Q: What surface of the target does this nanobody cover?

A: The target is YigI, a bacterial medium/long-chain acyl-CoA thioesterase. The nanobody lies across several strands, with a helix at one side and a loop at the other. All structures and binding effects here are model predictions, not experimental findings.

Q: Here is the target: MQLELTQERLDFLEKDFRRGFIEFCGFEVLKAGKGIFASTLKIGDNHKTQDNFIHAGVIATMSDHTAGYAAYTLVPDRKRILSIEFKINFLKPAYGHALRCSSEIISQGKQIIVAQSTVFDIRDTHEKMVSRSTITLMVIDAAKLETKN

And here is the starting nanobody: QVQLVESGGGLVQAGGSLTLSCVASGRTFSILNMGWFRQAPGKEREFVAAINWLGDRTNYADSVKGRFTISRDDAKNTVYLQMNSLKPEETAVYYCAAVRQVFLSEPESGYDYWGQGTQVTVSS

This is the structural model for those sequences.
Amino acid sequence: MQLELTQERLDFLEKDFRRGFIEFCGFEVLKAGKGIFASTLKIGDNHKTQDNFIHAGVIATMSDHTAGYAAYTLVPDRKRILSIEFKINFLKPAYGHALRCSSEIISQGKQIIVAQSTVFDIRDTHEKMVSRSTITLMVIDAAKLETKN
Amino acid sequence: QVQLVESGGGLVQAGGSLTLSCVASGRTFSILNMGWFRQAPGKEREFVAAINWLGDRTNYADSVKGRFTISRDDAKNTVYLQMNSLKPEETAVYYCAAVRQVFLSEPESGYDYWGQGTQVTVSS
């Protein structure tokens, strides 16, 4: 047991999740735990296509960002998680009032973490899986991001 | 961590009305489903009403439908319970509850955060 996931660390990650572009989009945290992260989004007009579906870019962003934070629960605060690549399958159209994303880590190496994200379209009293993705993430030292002039 | 503080309880005559308030702090209120429960002396705590985080779904116990209304004001981080046509059997401690979930739950096991309760007494 080399790394203990404290409540203080979880509270920080939930706050950190909602910064910048993610806050602009309106994503929120539903759950955080060891190797898992879940998020939600209330759907507004700015998330929709011209045909009134939820834009695929919203689902892709949600999938990628939530997976990254699942990985953050497994590394110390001196590390950063960067997405290298992911594949997403859009399985069903999304048109509900909200989305839910569940992400979990399926493989953890020293430098490479692989996560899975599943997004659900919220339709009144039920939900439907609309996408599934696999995300490859790289672990780097935060100090390497600070040195550019 | 969510902290919940109820207010608005008191003594009211049967047939009267009362509004309970619950203020939430500590986490983003806009992702919380909110519920009201009550516990009469010598009884188990029972579900009264719930409203989802989107504000577009509500559930009520059958015994209060048509008389009680749950609502939320996200700007004030507050959930309300408007209780009309109160009956003496509705004398109880009323509890505010919250959970981060997509769908509403009626069992108390579906809620993670609880307030301290506020006493409502309905006299005949």
């Amino acid at each position: 047991m080399q790394l203990e996931l404290t409540q203080e660390r979880l509270d920080f990650l939930e706050k950190d999740f909602r910064r910048g572009f993610i806050e602009f989009c309106g994503f929120e945290v539903l759950k955080a735990g060891k190797g898992i992260f879940a998020s939600t989004l209330k759907i507004g007009d700015n998330h929709k296509t011209q045909d009134n579906f939820i834009h695929a870019g919203v689902i892709a962003t949600m999938s990628d960002h939530t997976a990254g934070y699942a990985a953050y629960t497994l590394v110390p605060d001196r590390k950063r998680i960067l997405s290298i690549e992911f594949k997403i399958n859009f399985l069903k159209p999304a048109y509900g009032h909200a989305l839910r994303c569940s992400s979990e880590i399926i493989s953890q190496g020293k430098q490479i973490i692989v996560a899975q994200s599943t997004v659900f379209d919220i339709r009144d009293t039920h939900e439907k899986m609309v996408s599934r993705s696999t995300i490859t993430l790289m672990v780097i030292d935060a100090a390497k991001l600070e040195t550019k002039n | 961590q969510v902290q919940l503080v109820e207010s608005g309880g008191g003594l009211v005559q049967a047939g009267g009305s009362l509004t309970l308030s619950c203020v939430a702090s500590g986490r983003t209120f806009s992702i919380l489903n909110m519920g009201w429960f009550r516990q009469a002396p010598g009884k188990e705590r029972e579900f009264v009403a719930a409203i989802n985080w989107l504000g577009d779904r509500t559930n009520y116990a059958d015994s209060v439908k048509g008389r009680f209304t749950i609502s939320r004001d996200d700007a004030k981080n507050t959930v309300y319970l408007q209780m009309n046509s109160l009956k003496p059997e509705e004398t109880a401690v009323y509890y505010c509850a919250a959970v981060r979930q997509v769908f509403l739950s009626e069992p108390e096991s579906g809620y993670d955060y609880w307030g301290q309760g506020t006493q409502v007494t309905v006299s005949s």

Numbering sequentially along each chain, how do they meet?

A: In CDR1, I31 rests on target E28. In CDR2, W53 and L54 cover target K42 and A98, W53 also reaches target T40, and R57 forms a salt bridge with target D124. In CDR3, binder R100 pairs with target E14 and hydrogen-bonds to the backbone of target V29. Binder V102 lies against target R100 and I122, and F103 against target I122, T125, H126 and E127.

Q: The first variant makes F29Y and S30G in CDR1 and G55I in CDR2. Binder S30 grazes target E28, while F29 and G55 have no stable contact. What happens?

A: It ranks higher and becomes the baseline. The pose shifts: Y29 lies on target E14 and V29, G30 makes a backbone-to-backbone hydrogen bond with target V29, and I55 meets target H97. Binder L54 gains target T40, while W53 and D56 bond to target K42. The I31 contact with target E28, the W53 contact with target A98 and binder R100's salt bridge are lost. Broader packing may explain the gain, but no single substitution can be credited.

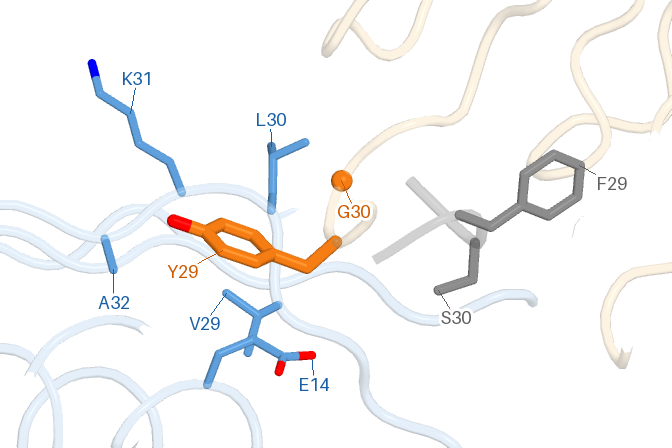
F29Y and S30G near target E14, V29 and L30, with the old binder laid onto the new pose, old side chains gray, new ones orange and target residues blue. These views use one predicted model apiece and draw its polar contacts as dashes; the discussion ignores those that don't recur across predictions.

Q: What about Y29F with R57T? Binder Y29 sits on target E14 and V29, and R57 pairs with target D124.

A: The pair is predicted to be deleterious. F29 keeps both contacts and adds target R18, but T57 holds on to nothing. The lost salt bridge is a plausible cause, though the missing hydroxyl may also matter.

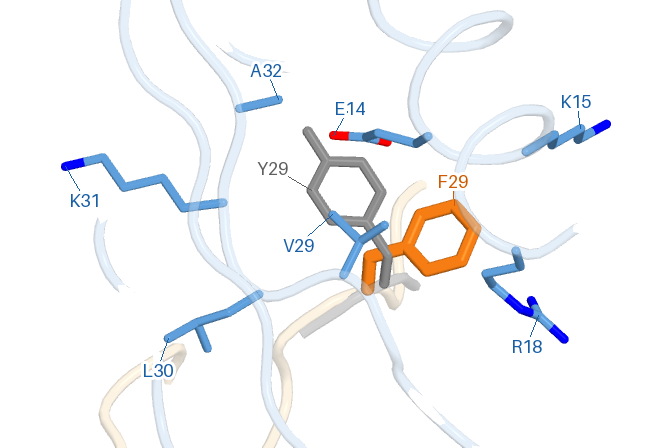
Y29F beside target E14, R18 and V29.

Q: And W53K with F103L? Binder W53 has a backbone hydrogen bond to target K42, and F103 covers target I122 and T125 through E127.

A: The modelled interface improves, and both are carried forward. K53 only brushes target K42, L103 rests on target T125 and H126, and V102 regains target R100. These contacts do not readily explain the gain, but neither aromatic ring seems essential.

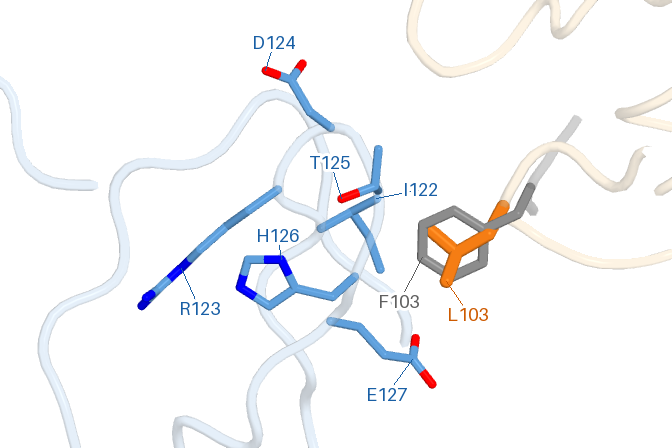
F103L beside target I122, T125, H126 and E127.

Q: Binder R27, in CDR1, touches Q7 on the target helix, and L54 lies on target T40, K42 and A98. How do R27S and L54I fare?

A: The variant ranks far lower, with no reliable pose. Serine probably cannot reach the helix, and isoleucine, branching closer to the backbone, may fit the strands less well than leucine.

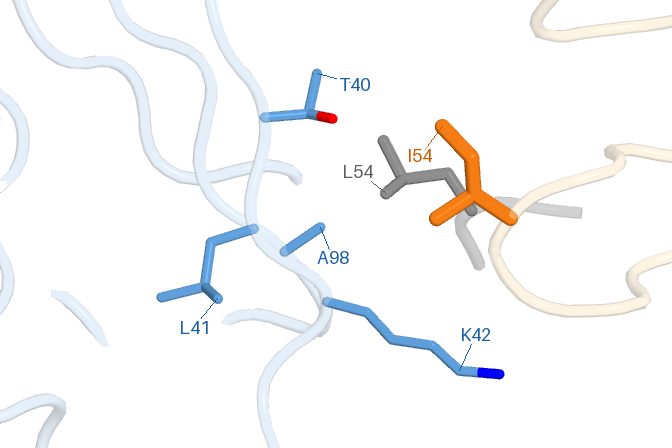
L54I near target T40, K42 and A98.

Q: What of N33I in CDR1 and Q101G in CDR3? Neither original residue has a persistent target contact.

A: Together they are predicted to be beneficial, and they join the baseline. I33 still makes no contact, and G101 just grazes target L30. Glycine might let CDR3 settle more comfortably, but the contacts offer little explanation.

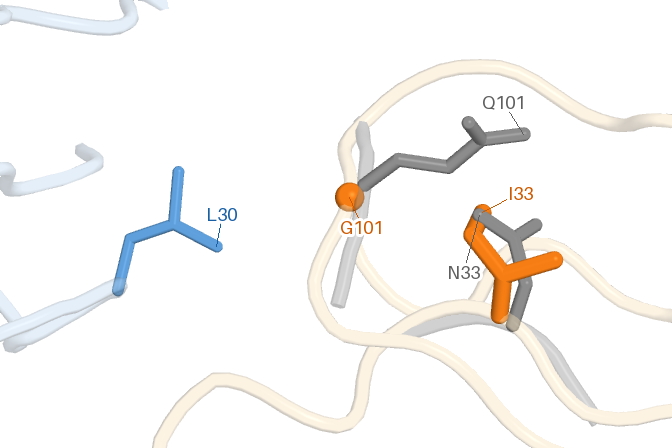
Q101G and N33I with target L30.

Q: Binder R27 now touches target Q7 and forms a salt bridge with target D11, while L54 still covers target T40, K42 and A98. What do R27A and L54G do?

A: They are predicted to be strongly deleterious, and the binder's placement becomes uncertain. Trimming both side chains presumably removes a charge pair at one end of the site and nonpolar packing at the other.

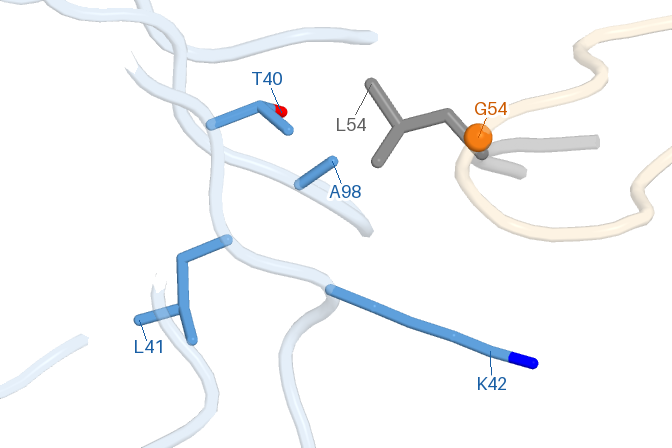
L54G beside target T40, K42 and A98.

Q: Suppose L54S is paired with R100Y. Binder L54 has the same partners, and binder R100 lightly touches target L30.

A: This ranks much lower and yields no trustworthy pose. Small, polar serine is unlikely to replace leucine's packing, though a rigid ring at binder position 100 could also be responsible.

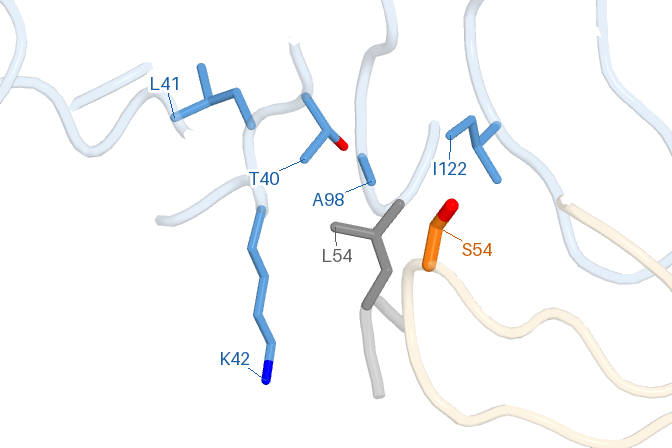
L54S near target T40, K42, A98 and I122.

Q: How about R27I with Y29Q? Binder R27 engages target Q7 and D11, and Y29 now spreads over target E14, V29, L30 and K31.

A: The modelled interface deteriorates sharply, leaving no dependable arrangement. Isoleucine cannot pair with an acid and glutamine lacks a broad ring, so CDR1 may lose its hold in both places.

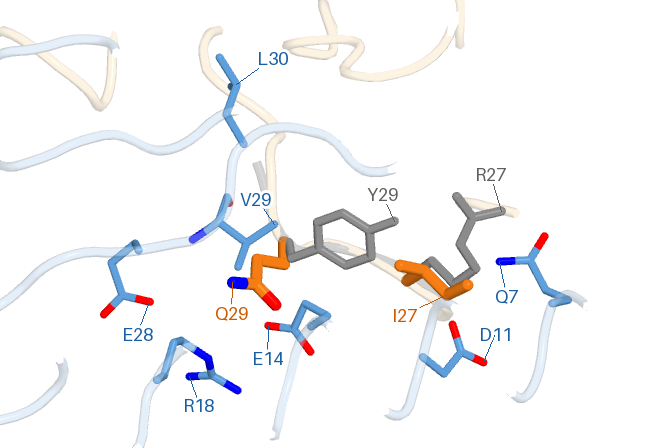
Y29Q and R27I near target Q7, D11, E14 and V29.

Q: Another variant makes L54F, I55D and D56A in CDR2. Binder L54 covers target T40, K42 and A98, I55 touches target H97 and D124, and D56 pairs with target K42. What is predicted?

A: A much lower rank. F54 lies on target L41 and K42, D55 hydrogen-bonds to target H97, and A56 loses the salt bridge. Binder Y29 also leaves target L30. Elsewhere, binder L32, R57 and S105 gain contacts, and framework R72 is no longer close to the like charge of target K42. Those benefits apparently cannot offset the lost packing and charge pairing.

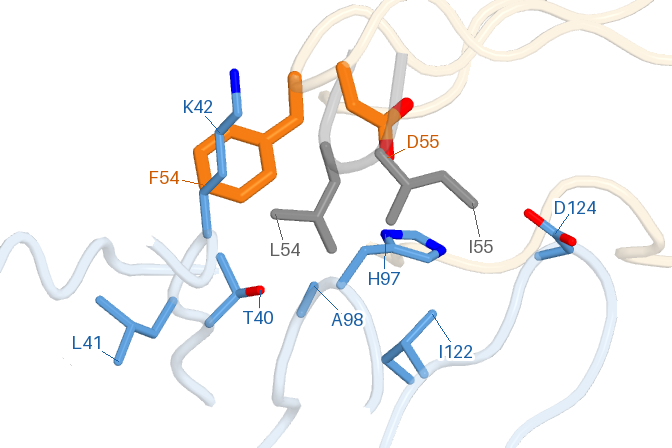
L54F and I55D among target T40, L41, K42, H97 and D124.

Q: What follows from Y29F, G30S and V102T? Binder Y29 spans target E14 and V29 through K31, G30 skims target V29 and L30, and V102 rests on target R100 and I122.

A: The combination is predicted to be highly deleterious. F29 keeps only target E14 and V29, S30 presses on target L30, and T102 trades target I122 for L30. Binder R27 gains a salt bridge with target E14. Threonine is about valine's size, so its polarity may suit the spot beside target I122 poorly, although the CDR1 substitutions could share the blame.

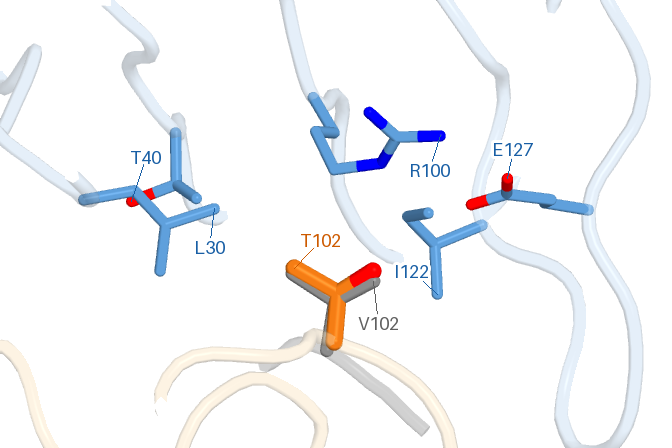
V102T near target L30, R100 and I122.

Q: And Y29M with G101I? Binder Y29 has those same partners, and G101 is in slight contact with target L30.

A: It ranks far below the baseline, without a well-defined pose. Methionine lacks tyrosine's flat face, and isoleucine may crowd target L30 or restrict the bend of CDR3.

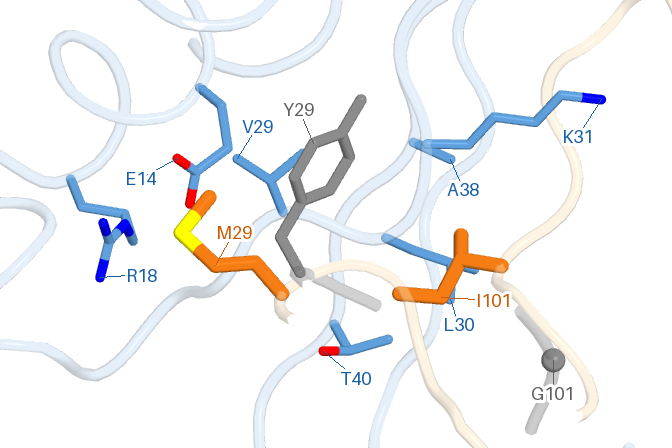
Y29M and G101I near target E14, V29, L30 and K31.

Q: I55Y and V102L both add bulk. Binder I55 touches target H97 and D124, and V102 touches target R100 and I122. How does that go?

A: The modelled interface deteriorates. Y55 lies on target H97 and A98 and hydrogen-bonds to target D124, including its backbone, while L102 meets target T40 and I122. Binder R27 and Y29 bond to target E14, and R57 packs against target D124. However, L54 loses target T40 and A98, and D56 loses its salt bridge. The larger residues seem to gain contacts by displacing useful neighbours.

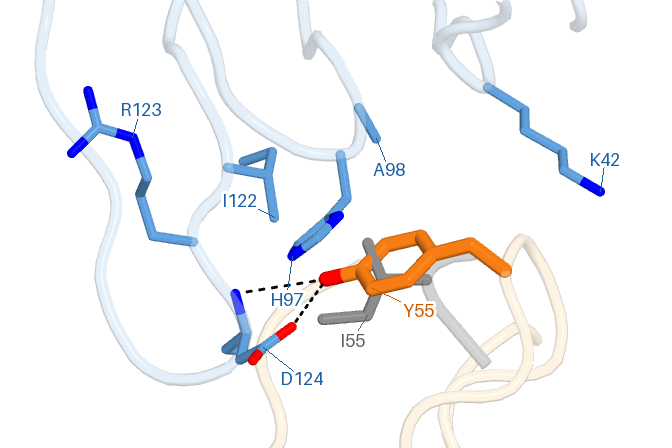
I55Y beside target H97, A98 and D124.

Q: What about L104I, E108P and S109E, at CDR3 positions with no lasting target contact?

A: This variant ranks higher and is the new baseline. The new residues also stay off the target, but binder I55 gains target I122. Any effect is probably indirect, perhaps through proline stiffening the loop.

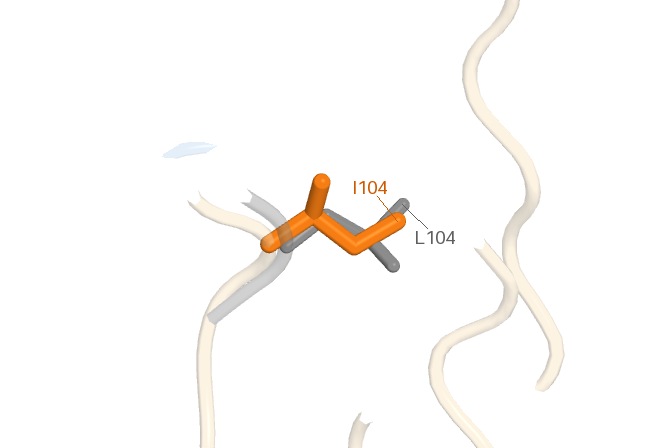
L104I, with no target residue close enough to be drawn.

Q: Binder Y29 now lies on target E14, V29 and L30, and V102 on target R100 and I122. What do Y29F and V102D bring?

A: A steep drop in rank, and no reliable pose. Aspartate could in principle pair with target R100, but burying its charge against target I122 is likely to be costly. The contribution of Y29F cannot be separated.

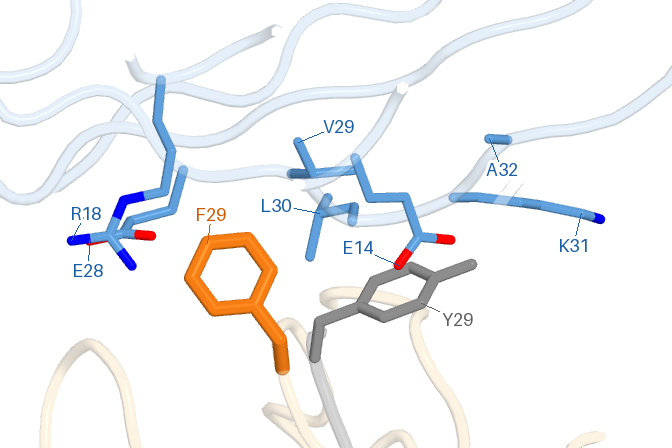
Y29F near target E14, V29, L30 and K31.

Q: Binder L32, in CDR1, brushes target L30 and T40, and L103 covers target T125, H126 and E127. What happens with L32D and L103E?

A: They are predicted to be severely deleterious, and the docking is uncertain. Both replace a nonpolar side chain with an acid, and E103 might be repelled by target E127.

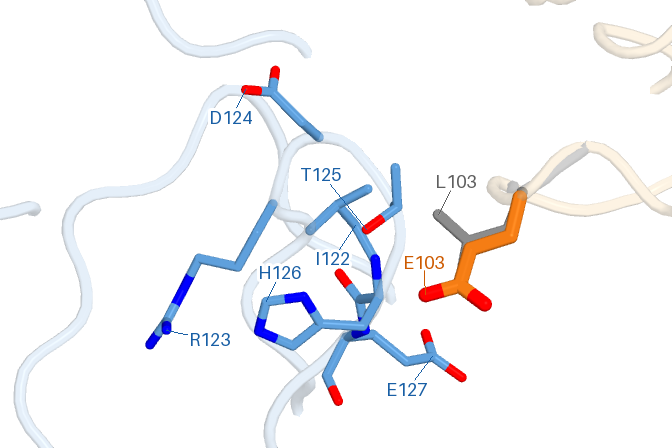
L103E beside target D124, T125, H126 and E127.

Q: How do Y29F, L54F and R100W fare? Binder Y29 touches target E14, V29 and L30, L54 touches target T40, K42 and A98, and binder R100 now lies along target L30 and K31.

A: The modelled interface deteriorates greatly, with no credible pose. Bulky rings may fit poorly at binder positions 54 and 100, and the tyrosine hydroxyl is again missing, so the cause remains ambiguous.

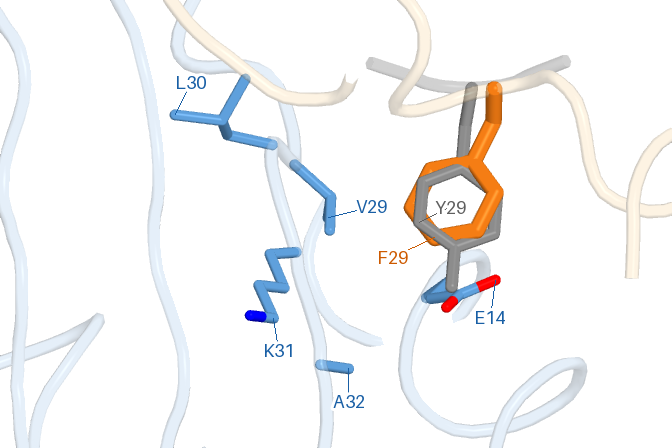
Y29F beside target E14, V29, L30 and A32.

Q: Which design ranks best overall?

A: The baseline carrying F29Y, S30G, N33I, W53K, G55I, Q101G, F103L, L104I, E108P and S109E. It ranks far above the start, and its predicted interface is confident.

Its sequence is: QVQLVESGGGLVQAGGSLTLSCVASGRTYGILIMGWFRQAPGKEREFVAAINKLIDRTNYADSVKGRFTISRDDAKNTVYLQMNSLKPEETAVYYCAAVRGVLISEPPEGYDYWGQGTQVTVSS

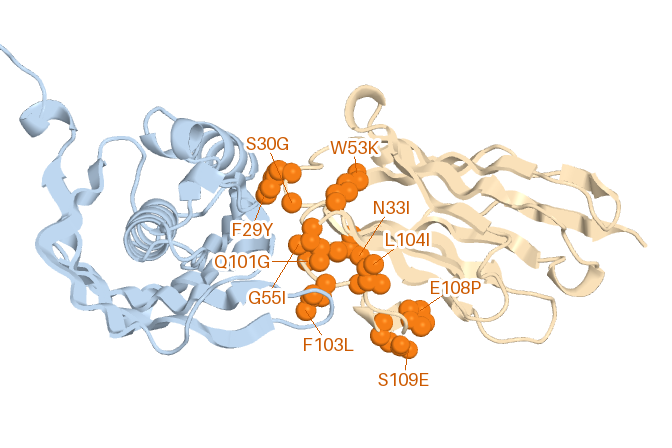
The whole final complex, with the target pale blue, the binder pale orange and side chains that differ from the start as orange spheres.

Q: What does this target want from a binder?

A: The predictions favor nonpolar packing on the strands and loop, flanked by charge pairs. In CDR1, that means arginine at 27 for target Q7 and D11, and tyrosine at 29 over target E14, V29 and L30. In CDR2, it means leucine at 54 on target T40, K42 and A98, isoleucine at 55 against target H97, I122 and D124, aspartate at 56 for target K42, and arginine at 57 for target H97 and D124. In CDR3, it means arginine at 100 along target L30 and K31, valine at 102 on target R100 and I122, and leucine at 103 on target T125 through E127. Glycine is favored at binder positions 30 and 101.

Variants rank lower when they give up those salt bridges, replace binder Y29 or L54, put acids at nonpolar contacts, or add bulk at binder positions 100 to 102. Because substitutions always come in combination, each individual preference remains an inference.